# Shaping a minibinder against ribonuclease VapC

The starting design was a helical minibinder of 76 residues that could not be placed with any confidence on its target, the ribonuclease VapC from Halobacteria. All structures and outcomes below are computed predictions, plausible but untested by experiment.

Target sequence: MIFLDSWVWLEYLFSGEKDDEAGALIQRANTPEEGGLITPTVLAEISYRLRVVEDAEAAQEAVRAVHDYEYIDSVPLIDEIAEYAAELRYEYYEPGERELSYADAVHLATAVVHDDCDALYSGDPGFADLDEIETVVL

Starting binder: VIIRLFDMYVNRARDGTVSVESQKRFLRSAGETVPLRSEEDREFKRRALALAAGDSTYEELLALMEEQLAYLERNQ

Here is the predicted structure of the unmutated complex.
Amino acid sequence: MIFLDSWVWLEYLFSGEKDDEAGALIQRANTPEEGGLITPTVLAEISYRLRVVEDAEAAQEAVRAVHDYEYIDSVPLIDEIAEYAAELRYEYYEPGERELSYADAVHLATAVVHDDCDALYSGDPGFADLDEIETVVL
Amino acid sequence: VIIRLFDMYVNRARDGTVSVESQKRFLRSAGETVPLRSEEDREFKRRALALAAGDSTYEELLALMEEQLAYLERNQ
């Protein structure tokens, strides 16, 4: 399974420079052979960004569309993941260098602890060169 | 954004990974919110709301979404 960071979804939804690569990842993740992972914080970031740039109706529809993928699972934020996310953020956060948000740390912690997660995909260079899991920065 | 929402539903419908109910919900929302700038927009609204409310088939829902996606791509 592959973890799809909110950057992947937003790059696709907003037709960004790498939207073809982002769309291919989403399509690959939505297969029984692969499978995909997100978190509620991925949905929150998508919803917030669309409310800012578009409107509430677009945000609600995007969240439904993302949530309704058959082979992409939303992993709940349990206490153990939240605590591990804080440890990862403490280890890696560096002002001006790697500004890893709490949401990014939750995404990373979720991907690391999930038994079937092979890699985390993002376009954020803040995910580059981590020891805990393979990361692919687009 | 609206083009990519159609693209998401079209791809899943082609792969058989989205239900009739989900397609109807999307088309109802898209029909309710479409800007009425042209005759094509008014026609899409009428067809989307009719299919969402009726005993529409999977094939009818997919065909309308594909038609609208193609229209939106030509006019962006």

Each variant was made from the best design so far, the incumbent, and its changes were carried forward only if it ranked higher.

## Helices 1 and 2

R4K replaced an arginine in binder helix 1 whose contacts were unknown, given the uncertain starting placement. The change was predicted to be beneficial, and the variant became the incumbent. Lys4 lay against target Tyr12, Leu13 and Ser15 and formed a salt bridge with Asp19. Lysine's hydrocarbon stem and positive tip suited this patch, but arginine offers both too, so the contacts did not explain the gain.

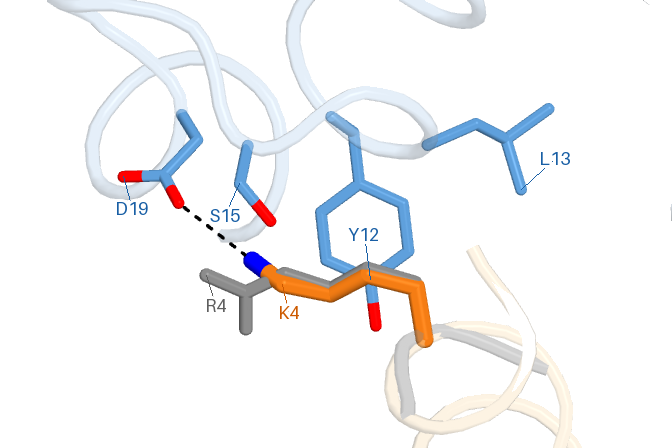
R4K, with the old side chain in gray, the new one in orange, and target Tyr12, Leu13, Ser15 and Asp19 in blue. Only one of the repeated predictions is pictured each time, with dashes for its possible hydrogen bonds; a bond that most other predictions lack is treated as absent in the text.

M8I/S29P altered binder Met8, which nestled among target Tyr12, Ala65, Val66 and Tyr69, and helix 2's Ser29, which hydrogen-bonded to target Glu61. The variant ranked far lower and lost its defined placement. Branched isoleucine may have fitted poorly where flexible methionine had lain, and proline may have disturbed helix 2.

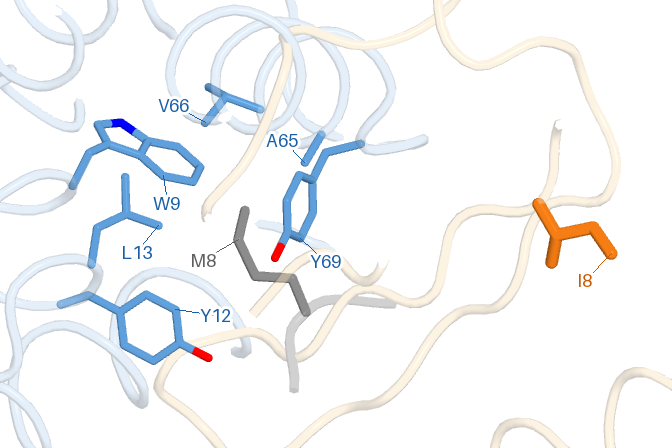
M8I near target Tyr12, Ala65, Val66 and Tyr69, with the variant overlaid on the earlier pose.

D7W put tryptophan in place of binder Asp7, a hydrogen-bond partner of target Tyr12. Predicted binding was much weaker, and no reliable arrangement emerged. The bulky ring probably could not stand in for a small hydrogen-bond acceptor.

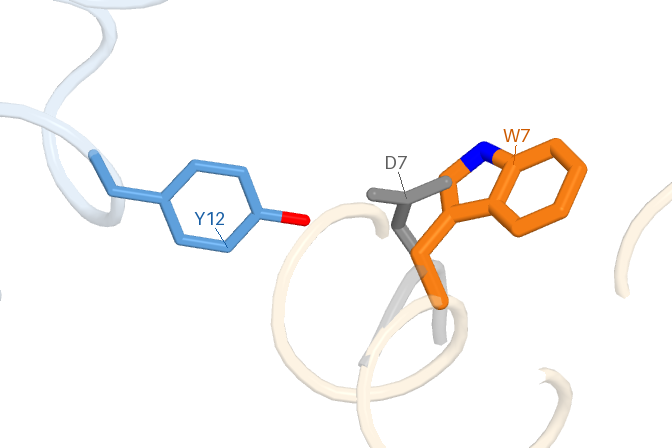
D7W beside target Tyr12.

In helix 2, F26L exchanged a phenylalanine that only grazed target Glu61. The change was predicted to be deleterious, leaving the binder's position uncertain. So slight a contact hardly explained this, though the ring may have supported the binder's own fold.

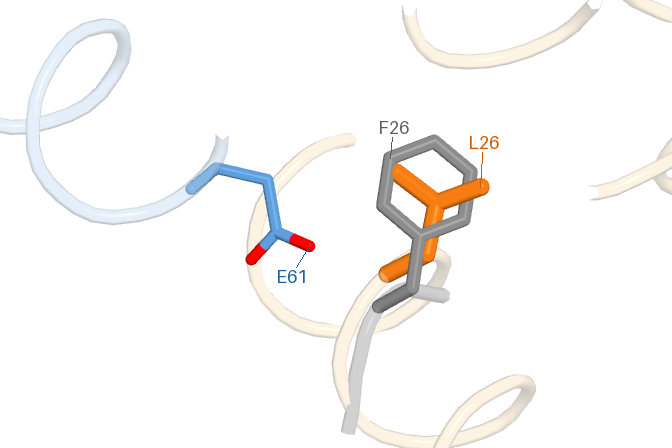
F26L beside target Glu61.

Y9E/N11D introduced acids into helix 1, where Tyr9 rested on target Ala65 and Asn11 brushed target Gln27. This variant ranked lower and could not be reliably placed. Either losing the ring or adding negative charge near an acidic surface could have been responsible.

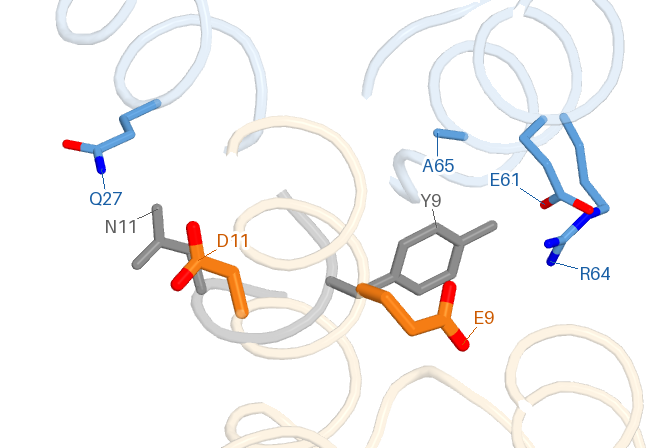
Y9E/N11D with target Gln27, Glu61, Arg64 and Ala65.

R12Y/T33K changed binder Arg12, which touched target Asp68 and Tyr69 and hydrogen-bonded to the backbone of Ala65 and Asp68, and helix 2's Thr33, which just reached target Glu57. Predicted binding was weaker. The new tyrosine kept the bond to Ala65 but not to Asp68, and Lys33 formed a salt bridge with Glu57. Binder Thr17 also lost its bond to target Asn30, so the losses may have outweighed the new charge pair.

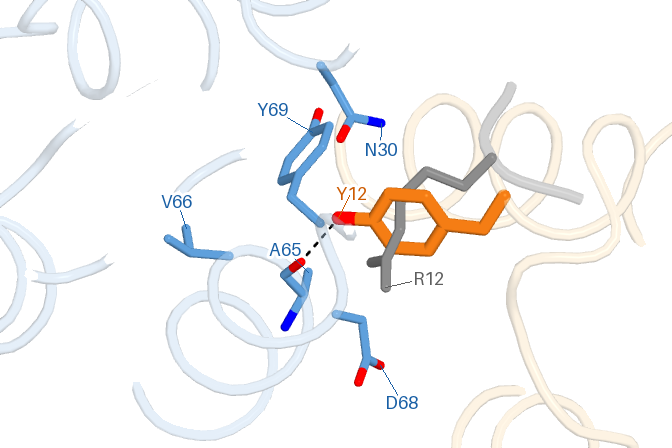
R12Y with target Asn30, Ala65, Asp68 and Tyr69.

L5K/Y9M replaced binder Leu5, which lay against target Glu61 and Ala62, and binder Tyr9, over target Ala65. The pair was predicted to be strongly deleterious, and no dependable pose remained. Burying lysine's charge or removing the aromatic ring may have been costly, but the effects were not separated.

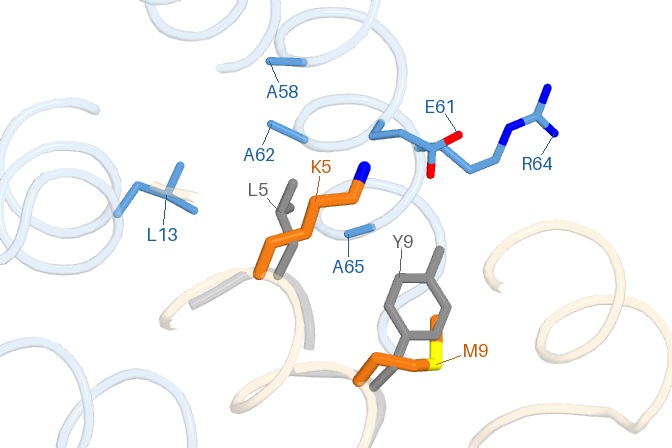
L5K/Y9M near target Glu61, Ala62 and Ala65, with the variant overlaid on the earlier pose.

## The connecting loop and helix 1

T17M altered the loop after binder helix 1, where Thr17 hydrogen-bonded to target Asn30 and touched Glu70 and Tyr71. The variant ranked lower. Met17 kept only the Tyr71 contact, and target Glu61 traded its bond with binder Ser29 for one with Tyr9. Threonine's hydroxyl probably helped anchor the loop.

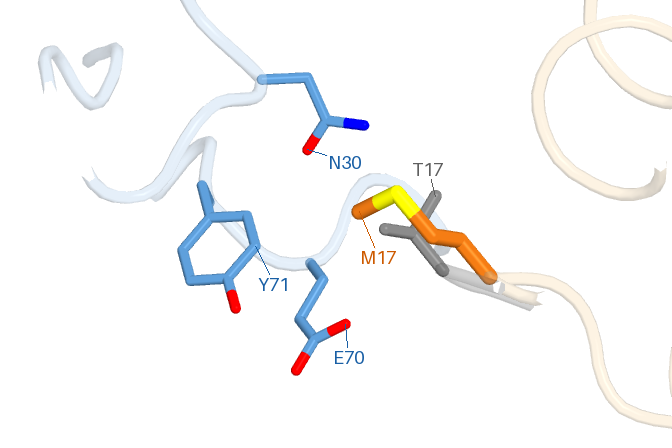
T17M with target Asn30, Glu70 and Tyr71.

D7E/R12P lengthened the acid bonded to target Tyr12 and removed the arginine bonded to the backbone of target Ala65 and Asp68. Predicted binding was stronger, and both changes were kept. Glu7 preserved the Tyr12 bond, while Pro12 only skimmed target Asn30 and Tyr69. Binder Met8 now reached target Trp9, and binder Tyr9 bonded to target Asp68 and the Ala65 backbone. Helix 1 may have settled more favorably, though neither change could be credited alone.

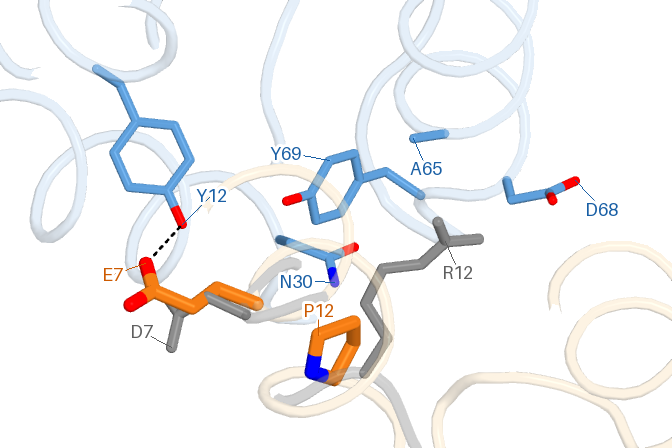
D7E/R12P with target Tyr12, Asn30, Ala65, Asp68 and Tyr69.

M8E placed an acid where binder Met8 contacted target Trp9, Tyr12, Ala65 and Tyr69. The variant ranked far lower, with no trustworthy placement. This largely aromatic pocket probably could not compensate a carboxylate for the loss of its surrounding water.

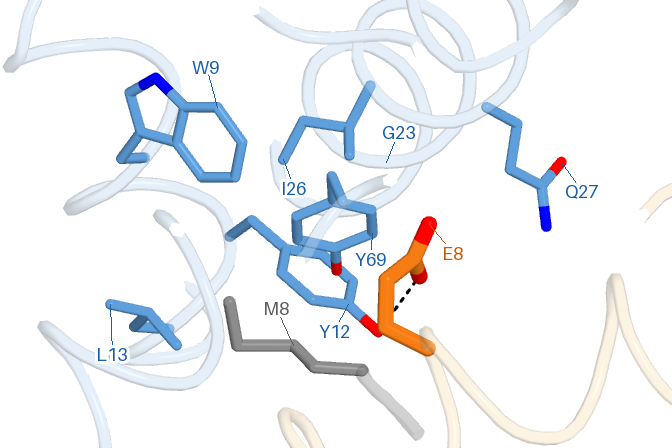
M8E with target Trp9, Tyr12, Leu13 and Tyr69.

K4R/Y58A restored arginine where binder Lys4 touched target Tyr12 and Leu13 and paired with Asp19, and trimmed a helix 4 tyrosine that had no lasting target contact. The pair was predicted to be beneficial and was carried forward. Arg4 retained lysine's contacts and added hydrogen bonds to target Ser15 and the Tyr12 backbone, while the binder loop gained contacts with target Asp68 and Glu70. Because lysine had ranked higher earlier, either arginine's value depended on its surroundings or Y58A contributed indirectly.

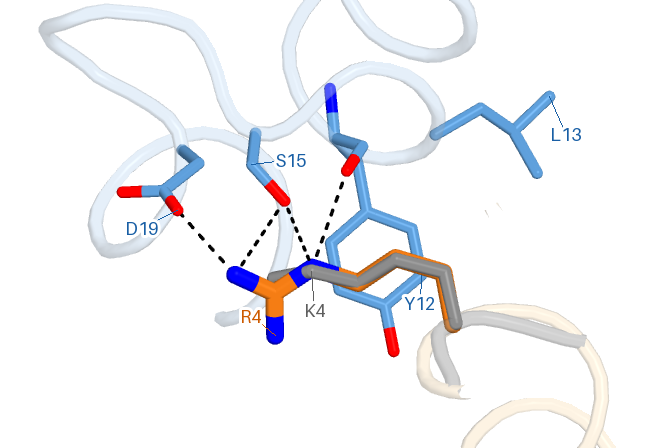
K4R with target Tyr12, Leu13, Ser15 and Asp19.

## Around the target helix bearing Glu61 and Asp68

S22Q/R25I changed helix 2, where Ser22 hydrogen-bonded to target Asp68, and Arg25 formed salt bridges with target Glu61 and Asp68 while lying against the like-charged Arg64. Predicted binding was much weaker. Gln22 bonded to the Asp68 backbone, and Ile25 made only glancing contact with that residue. Giving up the salt bridges with little packing in return was a plausible cause, although S22Q may have shared the blame.

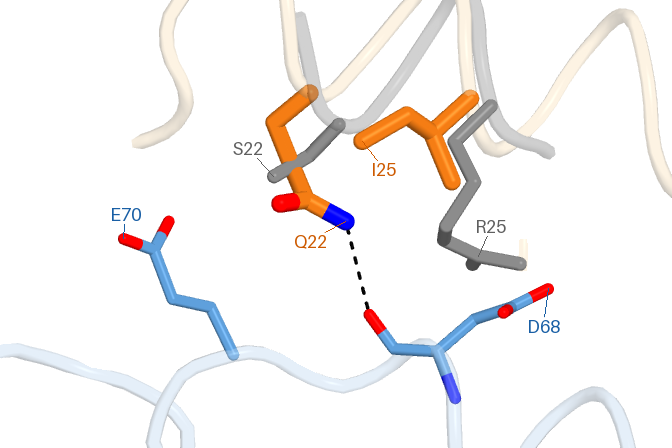
S22Q/R25I near target Asp68 and Glu70, with the old binder overlaid on the new pose.

R4Y/L5S replaced binder Arg4, which engaged target Tyr12, Leu13, Ser15 and Asp19, and binder Leu5, which met target Glu61 and Ala62. The variant ranked far lower, and its position became unclear. Tyrosine lacks the charge for a salt bridge and serine offers little nonpolar surface, so both may have loosened helix 1.

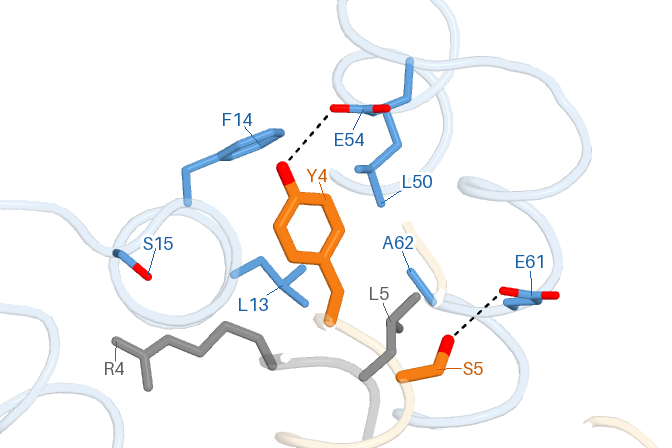
R4Y/L5S with target Leu13, Ser15, Glu61 and Ala62.

V18R/R25W changed the loop's Val18, which touched target Asp68, and binder Arg25, still paired with target Glu61 and Asp68 beside Arg64. This variant ranked higher and became the incumbent. Arg18 hydrogen-bonded to the backbone of target Ala65 and Asp68, as binder Arg12 once had. Trp25 spread across target Gln60, Glu61 and Arg64, plausibly covering their hydrocarbon stems without being repelled by Arg64.

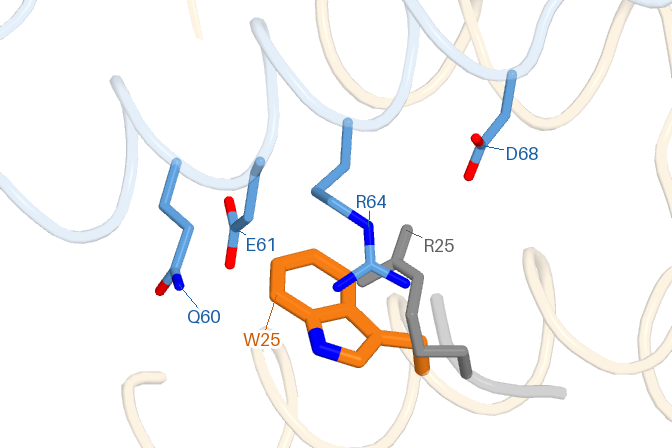
R25W with target Gln60, Glu61, Arg64 and Asp68.

W25R returned arginine to the site over target Gln60, Glu61 and Arg64, leaving binder Arg18 in place. The change was predicted to be strongly deleterious. The salt bridges came back, but so did the like-charge approach to Arg64, and binder Tyr9 lost its bonds to the target backbone. This single change isolated Trp25's contribution, suggesting that broad packing was worth more here than charge pairing.

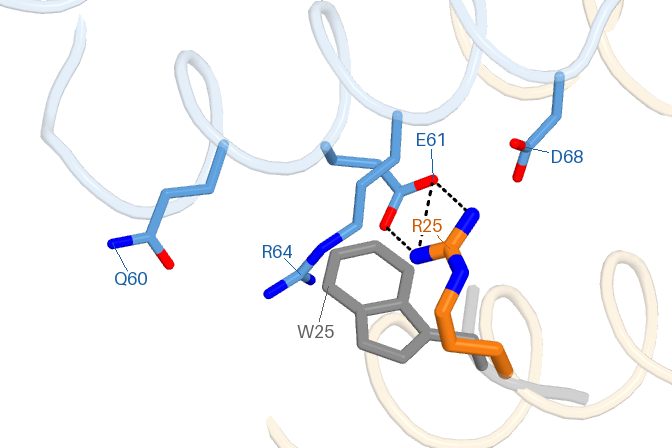
W25R with target Gln60, Glu61, Arg64 and Asp68.

## The edges of the interface

V1I/T17F enlarged binder Val1, which touched target Phe14 and Glu54, and binder Thr17, bonded to target Asn30 beside Glu70 and Tyr71. Predicted binding was much weaker. Ile1 additionally reached target Leu50, and Phe17 lay against target Asn30, Pro32 and Tyr71. The Asn30 bond vanished, as did those from binder Arg18 and Ser22 to target Asp68, which suggested a displaced loop.

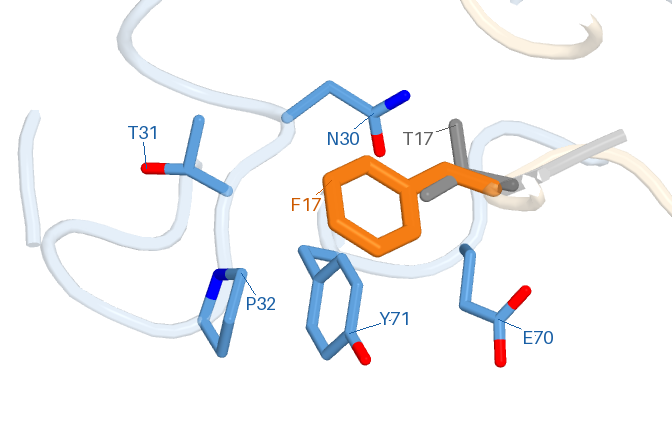
T17F with target Asn30, Pro32, Glu70 and Tyr71.

R18E reversed the charge of the loop residue bonded to the backbone of target Ala65 and Asp68. The variant ranked lower. Glu18 could not donate those hydrogen bonds and sat near the negative Asp68, which probably repelled it.

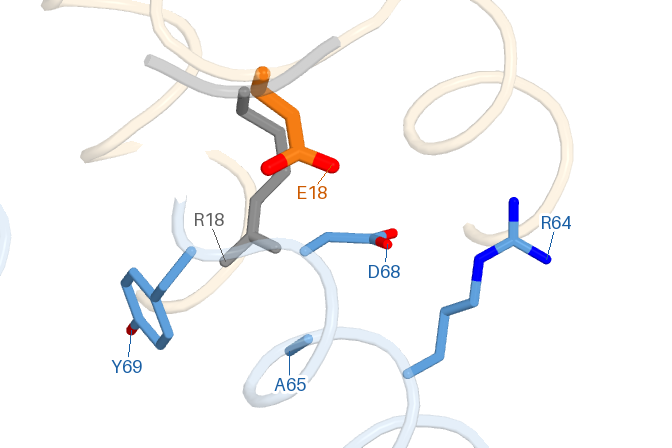
R18E with target Arg64, Ala65, Asp68 and Tyr69.

V1Y/T17N again changed binder Val1, beside target Phe14 and Glu54, and binder Thr17, the partner of target Asn30. The pair was predicted to be strongly deleterious. Tyr1 added contacts with target Leu13, Leu50 and Ala58, and Asn17 bonded to the Asn30 backbone, but binder Arg18 and Ser22 again lost their bonds to target Asp68. Extra contact at the terminus apparently did not offset losses around the loop.

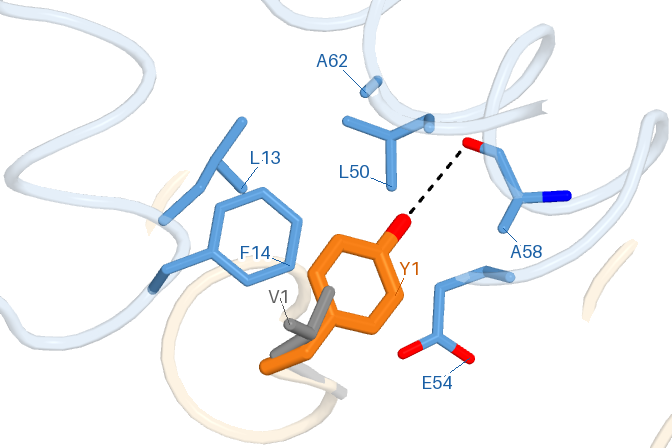
V1Y with target Leu13, Phe14, Leu50, Glu54 and Ala58.

P12T/A30R replaced binder Pro12, resting on target Tyr69, and helix 2's Ala30, in faint contact with target Glu61. Predicted binding was weaker. Thr12 kept the Tyr69 contact and Arg30 formed a salt bridge with Glu61, but binder Leu5, Met8 and Tyr9 each gave up an interaction while other contacts appeared. Helix 1 may have shifted, though the contacts gave no clear cause.

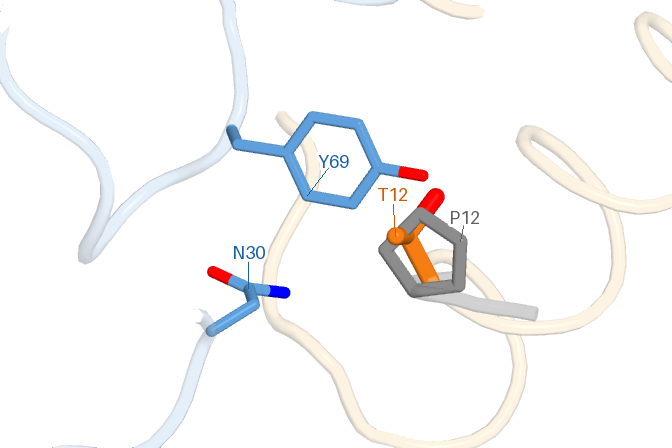
P12T with target Asn30 and Tyr69.

## The whole interface

The best design was the incumbent established by V18R/R25W. It differed from the start by D7E/R12P/V18R/R25W/Y58A, ranked far higher, and had a confidently predicted interface.

Final binder: VIIRLFEMYVNPARDGTRSVESQKWFLRSAGETVPLRSEEDREFKRRALALAAGDSTAEELLALMEEQLAYLERNQ

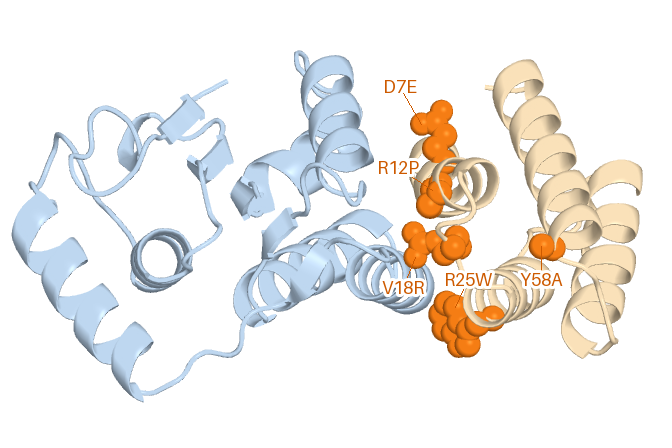
The final complex, with the target in pale blue, the binder in pale orange, and side chains that differ from the start as orange spheres.

The predictions favored a binder whose helix 1 supplied nonpolar packing, with a flexible Met8 among target Trp9, Tyr12, Leu13 and Ala65, and Leu5 and Tyr9 along the target helix from Ala58 to Ala65. Beside these, they favored a positive residue at binder position 4 for target Asp19 and an acid at position 7 for target Tyr12.

In the binder's loop and helix 2, the preferred set was a small, polar Thr17 for target Asn30, hydrogen-bond donors Arg18 and Ser22 around target Asp68, and aromatic rings at positions 25 and 26. Trp25, lying across target Gln60, Glu61 and Arg64, had the clearest support of any new residue.

Single changes argued against acids at binder positions 8 and 18, tryptophan at 7, methionine at 17 and leucine at 26. Paired changes cast less specific doubt on polar residues at 5 and proline at 29. Variants that added salt bridges or bulk at the edges while losing existing hydrogen bonds ranked lower.